The target is an AAA+ ATPase domain-containing protein, possibly a single domain of it, and the binder is a 69-residue minibinder.

Target sequence: MPTRILLEGRPGAGKTTALRRLAALLPARAATGFTTEEIRQSGNRVGFALETLAGRRDVLAHVDLPGPPRVGKYGVDLGVMERLALPSLRPAAAEEATGRLVLIDELGRMELACTAFREAVITLFAADIDVVATVHAHRDPFTDALKRRADIEVVHLTPANRDGLPGQLAARLRGPRTHGRPPSHS

Starting binder: RRRRGRRGRRRRRRRRRRRLEELRSMRNAEEIRALYRRMTEGADAAFMASLDDEEQQQFYEVLFAALAR

The two are predicted to dock like this:
Amino acid sequence: MPTRILLEGRPGAGKTTALRRLAALLPARAATGFTTEEIRQSGNRVGFALETLAGRRDVLAHVDLPGPPRVGKYGVDLGVMERLALPSLRPAAAEEATGRLVLIDELGRMELACTAFREAVITLFAADIDVVATVHAHRDPFTDALKRRADIEVVHLTPANRDGLPGQLAARLRGPRTHGRPPSHS
Amino acid sequence: RRRRGRRGRRRRRRRRRRRLEELRSMRNAEEIRALYRRMTEGADAAFMASLDDEEQQQFYEVLFAALAR
């Protein structure tokens, strides 16, 4: 079975850092996906940048963007999701679709405002693909439904475990691959 | 124009039940994704937008379970 992990933490718990450390510990997996981080001006959060693991970066959300859509005070640039995020989640070829590792930071309100991203996530969590995605501890209908799946492990990132957790996850993801295993049920 | 009365609540509950039953009976992943697109971007999007958080969560739970089969 593929490894499917939701890394849940409160704001500021270090989810982005943990996911980046995990990627750095697994260079042989050639992980794809993206992270997000805050944009600050004069100490004030004014937006969010999206950066793919391949190093492409653009402004995902900003107070100065018009939308639609808007999430809180931020306009969301769906073009950034379409040009950067979605390609980083797609398998390169059909033969390479299985056994890939995809890292997503974050299944958040701004990213999920992109309907195509919601569909991509639904597809990833049904495919023979290893996925580690970060989520907020706050309630959200989409991610709360994911957290209730029996085949998805929710791992809580806390100050007590955040330094060791990336190494522990990396060890699990280096072990025997689950792709190609026969179904145990139907 | 939203209906918040007793009659509107019954109609919304029946439509939700039918969509959930439809999802549970599907075995084809492409059919399930097509229903998802219809419910989120297509003809039924206004109905889906009218659902509260708990109702939306139930829809996604059924959707994910159907795709896992």
């Amino acid at each position: 079975m593929p490894t499917r992990i939701l890394l849940e933490g409160r704001p500021g718990a270090g989810k982005t850092t943990a996911l980046r450390r995990l990627a750095a510990l697994l260079p042989a997996r050639a992980a794809t996906g993206f992270t997000t981080e805050e944009i600050r001006q004069s100490g004030n959060r004014v937006g969010f940048a999206l950066e793919t693991l391949a190093g492409r970066r653009d402004v995902l959300a900003h107070v100065d963007l018009p939308g639609p859509p808007r999430v809180g005070k931020y306009g969301v640039d769906l073009g950034v999701m379409e040009r950067l995020a979605l390609p980083s989640l797609r398998p390169a070829a059909a033969e390479e679709a299985t056994g890939r590792l995809v890292l997503i930071d974050e299944l958040g309100r701004m990213e999920l405002a992109c309907t195509a991203f919601r569909e991509a996530v639904i597809t990833l969590f049904a495919a023979d693909i290893d996925v580690v995605a970060t989520v907020h501890a706050h309630r959200d209908p989409f991610t709360d439904a994911l957290k209730r799946r029996a085949d998805i492990e929710v791992v809580h990132l806390t100050p007590a475990n955040r330094d060791g957790l990336p190494g522990q996850l990396a060890a699990r993801l280096r072990g025997p691959r689950t792709h190609g295993r026969p179904p145990s049920h139907s | 124009r939203r209906r918040r009365g007793r009659r509107g609540r019954r109609r919304r509950r029946r439509r939700r039940r039918r969509r959930l039953e439809e999802l549970r009976s599907m075995r084809n992943a492409e059919e399930i994704r097509a229903l998802y697109r219809r419910m989120t971007e297509g003809a039924d999007a206004a109905f889906m937008a009218s659902l509260d958080d708990e109702e939306q969560q139930q829809f996604y739970e059924v959707l994910f379970a159907a795709l896992a089969r």

The site is a mostly helical surface where the target's nonpolar Ile122, Pro141, Phe142, Ala145 and Leu146 lie among charged residues such as Arg118, Glu119 and Arg148. The binder meets it with its second and fourth helices. All structures and binding changes here are computed, not measured. Every swap is in the binder, and each variant is made from the running best, initially the starting design.

Gln57, in the fourth helix, rests against the target's Pro141, Asp144 and Ala145. Is Gln57 to Val expected to enhance or reduce affinity?

Result: Expected to do neither, so it is not kept. Valine retains Pro141 and Ala145 and trades Asp144 for Arg148, apparently an even exchange.

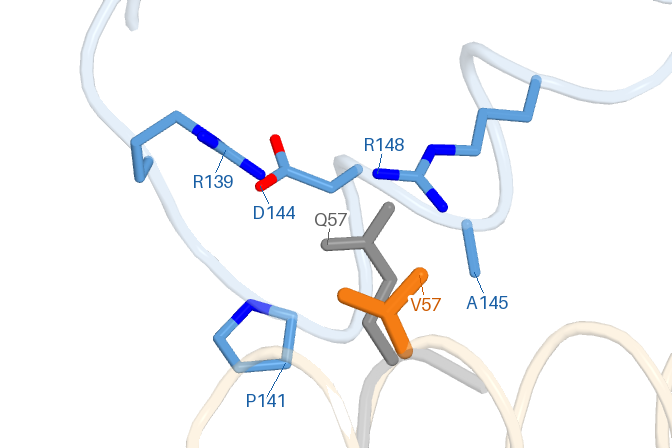
Gln57 to Val near the target's Pro141, Ala145 and Arg148, with the old side chain gray, the new one orange and target residues blue. These views use one predicted model apiece and draw its polar contacts as dashes; a bond that most other predictions lack is treated as absent in the text.

Arg33, in the second helix, only grazes the target's Glu119 and Thr123. Is the Arg33 to Phe variant a stronger predicted binder than the running best?

Result: Yes, stronger, and it is carried forward. The ring settles against both residues and reaches Ile122, probably covering nonpolar surface that the flexible, charged arginine left open.

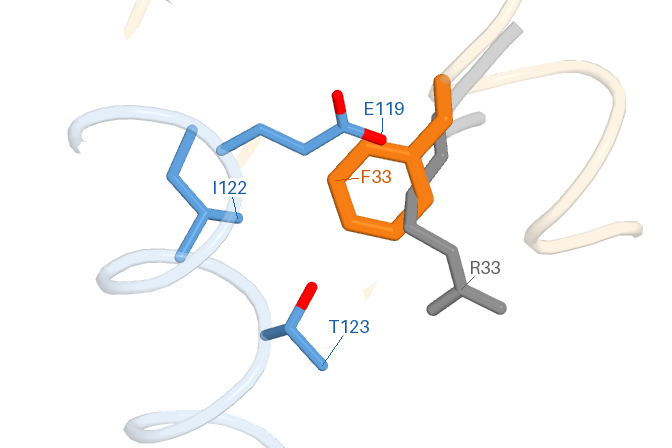
Arg33 to Phe beside the target's Glu119, Ile122 and Thr123.

Ala29 has no lasting target contact, Gln57 now also hydrogen-bonds to the target's Arg139, and Leu67 brushes Ile122. Can a variant with Ala29 to Lys, Gln57 to Val and Leu67 to Val out-bind the running best?

Result: Yes, it is predicted to, and all three swaps stay. Lys29 skims Thr123, Val57 contacts Pro141, Ala145 and Arg148, and Val67 sits firmly against Ile122, which the binder's Tyr36 leaves. Since Val57 alone changed little earlier, Val67 is a plausible contributor, though it is not isolated.

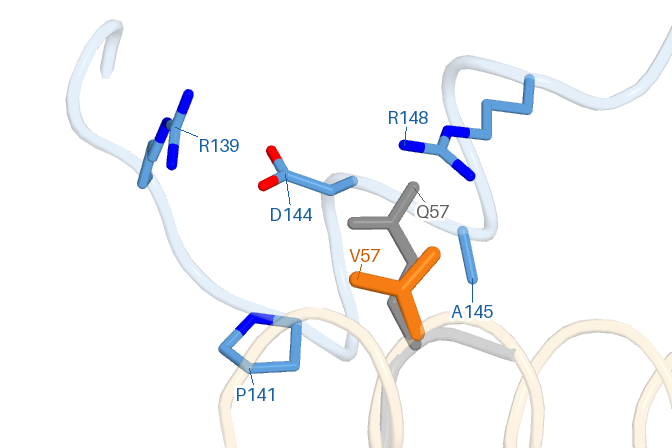
Gln57 to Val among the target's Arg139, Pro141, Asp144, Ala145 and Arg148.

Phe64, in the fourth helix, lies against the target's Ile122, Phe142, Leu146 and Arg149, while Ala68 just reaches Ala126 and Arg149. Which is predicted to bind more tightly, the running best or a variant with Phe64 to Trp and Ala68 to Tyr?

Result: The running best, by far. Trp64 reaches Phe125 and Ile152 but loses Phe142, and Tyr68 leans on Ala126. The larger rings may crowd the site, though neither can be blamed alone.

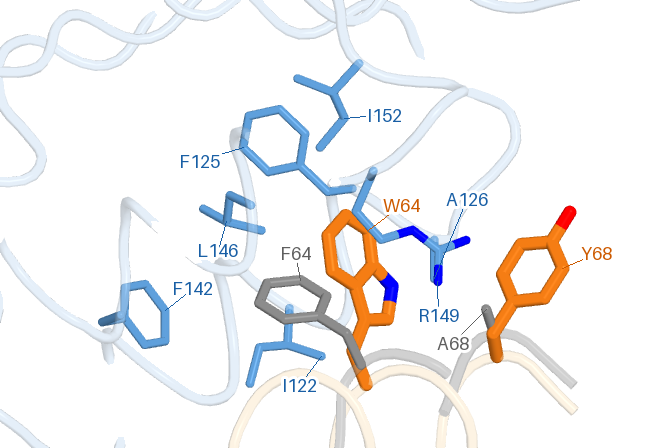
Phe64 to Trp and Ala68 to Tyr near the target's Ile122, Phe125, Ala126, Phe142 and Ile152.

Along the second helix, Phe33 covers the target's Glu119 and Ile122, Tyr36 touches Thr115 and Glu119 and hydrogen-bonds to Arg118, and Glu41 hydrogen-bonds to Thr115. Are Phe33 to Gly, Tyr36 to Trp and Glu41 to Ile together expected to enhance or reduce affinity?

Result: Expected to reduce it sharply, so they are dropped. Gly33 loses touch with the target. Trp36 adds Ile122 and Ile41 still meets Thr115, but both hydrogen bonds disappear. Removing the ring at 33 likely contributes, and glycine may also loosen the helix.

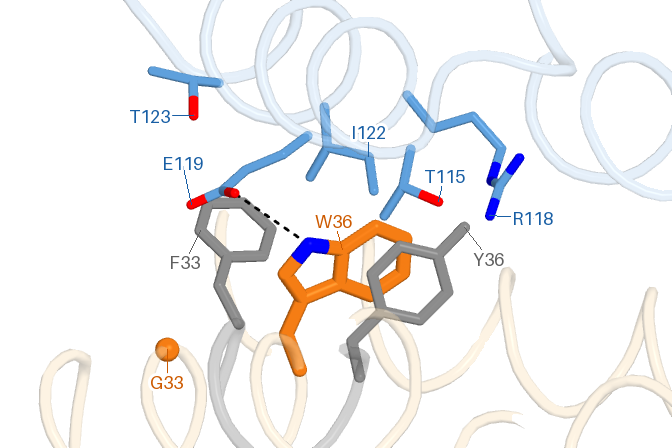
Tyr36 to Trp and Phe33 to Gly beside the target's Thr115, Arg118, Glu119 and Ile122.

Glu41 both rests on and hydrogen-bonds to the target's Thr115. Is the Glu41 to Asp variant a stronger predicted binder than the running best?

Result: No, equivalent, and Glu41 stays. Aspartate keeps the hydrogen bond and forms a salt bridge with Arg118, but it and the binder's Tyr36 lose their packing against Thr115. These changes may cancel.

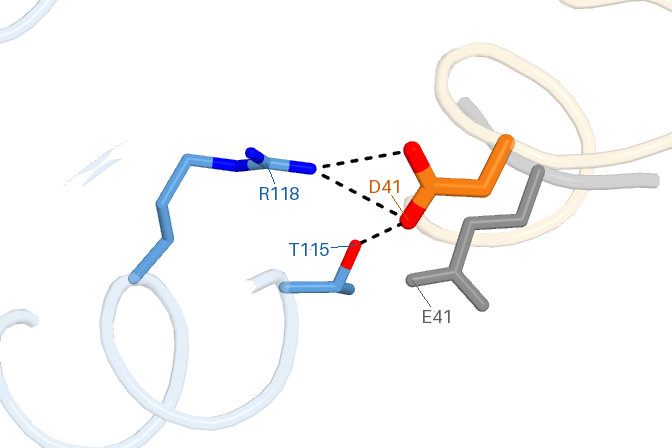
Glu41 to Asp with the target's Thr115 and Arg118.

Phe64 still sits among the target's Ile122, Phe142, Leu146 and Arg149. Can the Phe64 to Met variant out-bind the running best?

Result: Yes, it is predicted to, and it becomes the running best. Methionine keeps Ile122, Phe142 and Leu146, and exchanges Arg149 for Ala145. A flexible nonpolar chain probably fits this patch better than a rigid ring.

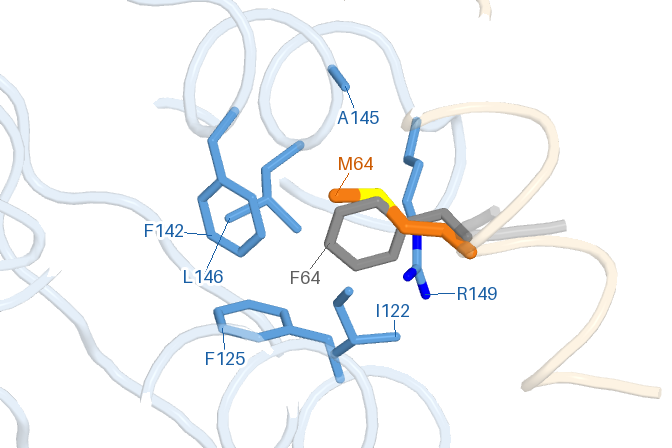
Phe64 to Met among the target's Ile122, Phe142, Ala145, Leu146 and Arg149.

Met64 now has thoroughly nonpolar target neighbors: Ile122, Phe142, Ala145 and Leu146. Which is predicted to bind more tightly, the Met64 to Asp variant or the running best?

Result: The running best, by a wide margin. Aspartate loses Phe142 and only brushes the others and Arg149. It likely leaves the patch underfilled while placing a charge where shedding water is costly.

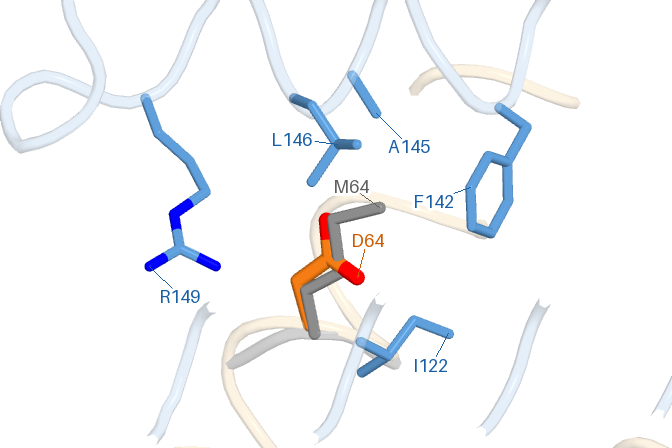
Met64 to Asp near the target's Ile122, Phe142, Ala145, Leu146 and Arg149.

Arg37 forms a salt bridge with the target's Glu119, Gln56 rests on Pro141, and Glu61 touches Ala145 and pairs with Arg148. Are Arg37 to Lys, Gln56 to Glu and Glu61 to Phe together expected to enhance or reduce affinity?

Result: Expected to reduce it, so none is kept. Lys37 hardly reaches Glu119, Glu56 stays on Pro141, and Phe61 lies against Arg148 and Arg149. Losing both salt bridges is a likely cause, though their shares cannot be separated.

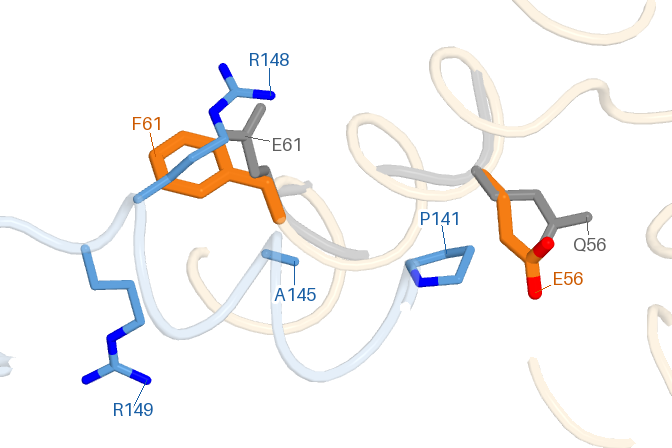
Glu61 to Phe and Gln56 to Glu near the target's Pro141, Ala145, Arg148 and Arg149.

Lys29, in the second helix, makes only glancing contact with the target's Thr123. Is the Lys29 to Asp variant a stronger predicted binder than the running best?

Result: No, weaker, and it is set aside. Aspartate makes no lasting target contact, which explains little. Its negative charge may be unwelcome on a helix facing Glu119, or it may destabilize that helix.

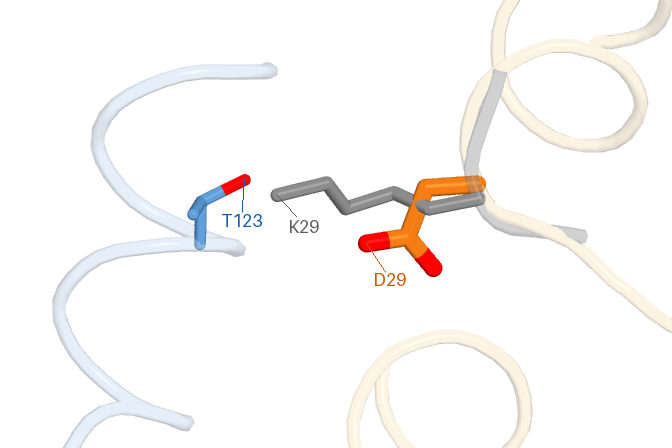
Lys29 to Asp near the target's Thr123.

Leu63, in the fourth helix, presses against the target's Ile122. Can the Leu63 to Thr variant out-bind the running best?

Result: No, it is predicted to fall far short. Threonine scarcely reaches Ile122, and the binder's Tyr36 loses Thr115. Shorter, more polar and less suited to helices, threonine probably opens a gap in the nonpolar core of the interface.

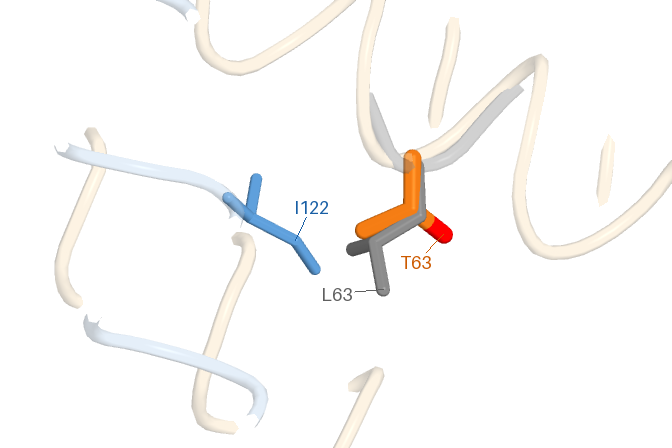
Leu63 to Thr beside the target's Ile122.

Lys29 still just skims the target's Thr123. Which is predicted to bind more tightly, the Lys29 to Ala variant or the running best?

Result: Neither; they look equivalent, and Lys29 stays. Alanine gives up the contact at no apparent cost. This suggests that aspartate brought a penalty of its own, and that lysine contributed little to the earlier triple swap.

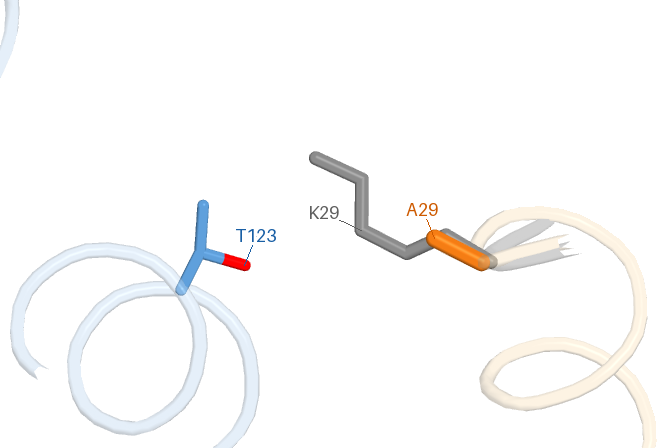
Lys29 to Ala near the target's Thr123.

Arg16, in the first helix, has no regular target contact, while Tyr36 touches the target's Thr115 and Glu119 and hydrogen-bonds to Arg118. Are Arg16 to Leu and Tyr36 to Phe together expected to enhance or reduce affinity?

Result: Expected to enhance it, and both are carried forward. Phe36 replaces the hydrogen bond with packing against Arg118 and keeps its other neighbors, so the hydroxyl seems dispensable. Leu16 stays clear of the target but could affect the binder's fold, so the credit remains undivided.

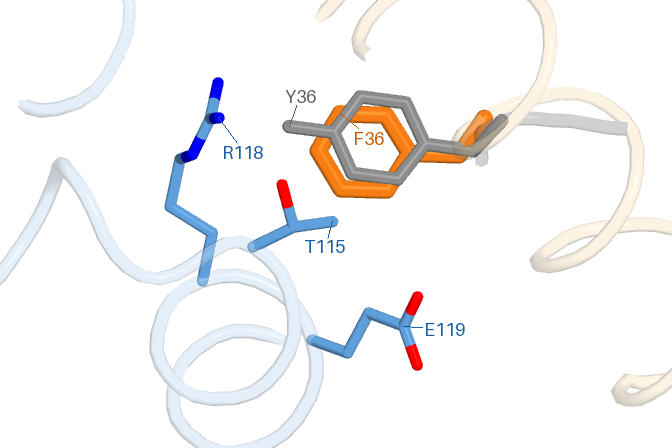
Tyr36 to Phe against the target's Thr115, Arg118 and Glu119.

Phe33 lies on the target's Glu119 and Ile122, Glu41 hydrogen-bonds to Thr115, and Glu61 pairs with Arg148. Is a variant with Phe33 to Gln, Glu41 to Gly and Glu61 to Arg a stronger predicted binder than the running best?

Result: No, much weaker, and it is discarded. Gln33 only grazes Glu119, Gly41 loses Thr115, and Arg61 puts a positive charge close to Arg148. Lost packing, a lost hydrogen bond and repulsion could all contribute.

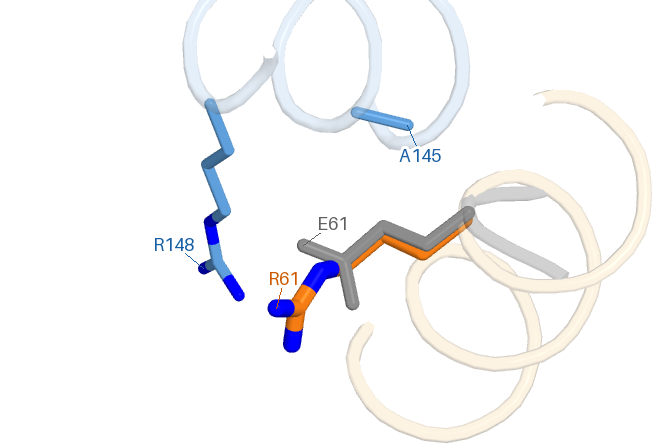
Glu61 to Arg near the target's Ala145 and Arg148.

Asp52 sits in a binder loop with no consistent target contact. Can the Asp52 to Pro variant out-bind the running best?

Result: No, it is predicted to tie, and Asp52 stays. Proline also remains away from the target, and the loop apparently tolerates its rigidity.

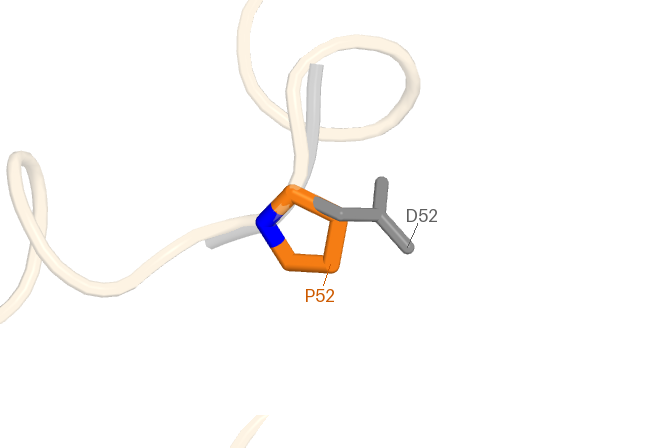
Asp52 to Pro, with no target residue close enough to be drawn.

The best design overall carries Arg16 to Leu, Ala29 to Lys, Arg33 to Phe, Tyr36 to Phe, Gln57 to Val, Phe64 to Met and Leu67 to Val. Its interface is modelled with confidence, and it is predicted to bind far better than the starting design.

Final binder: RRRRGRRGRRRRRRRLRRRLEELRSMRNKEEIFALFRRMTEGADAAFMASLDDEEQVQFYEVLMAAVAR

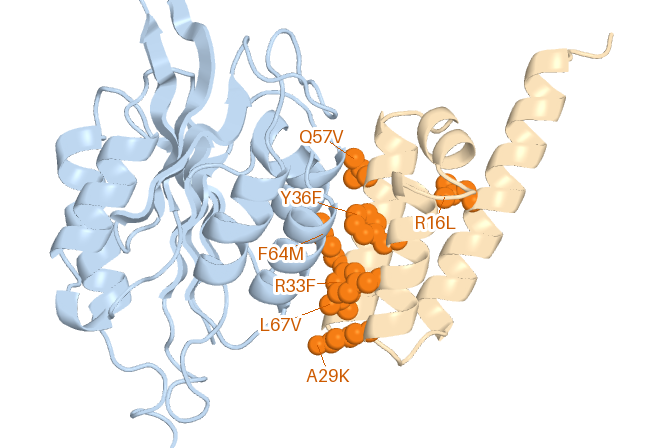
The final complex, with the target pale blue, the binder pale orange and side chains that differ from the start as orange spheres.

What does this target want from a binder? The predictions favor nonpolar side chains around its Ile122: phenylalanine at binder position 33, leucine at 63 and a flexible methionine at 64 that also reaches Phe142, Ala145 and Leu146. Phe36 and Val67 fit this picture, although each arrived with other swaps. Around that core, they favor keeping the binder's Arg37 opposite Glu119, Glu61 opposite Arg148, and either acidic residue at 41 to hydrogen-bond with Thr115.

The predictions disfavor aspartate at 29 or 64 and threonine at 63. On the less certain evidence of combined swaps, they also argue against losing the ring at 33, placing bulky rings at both 64 and 68, and setting a positive charge against the target's Arg148.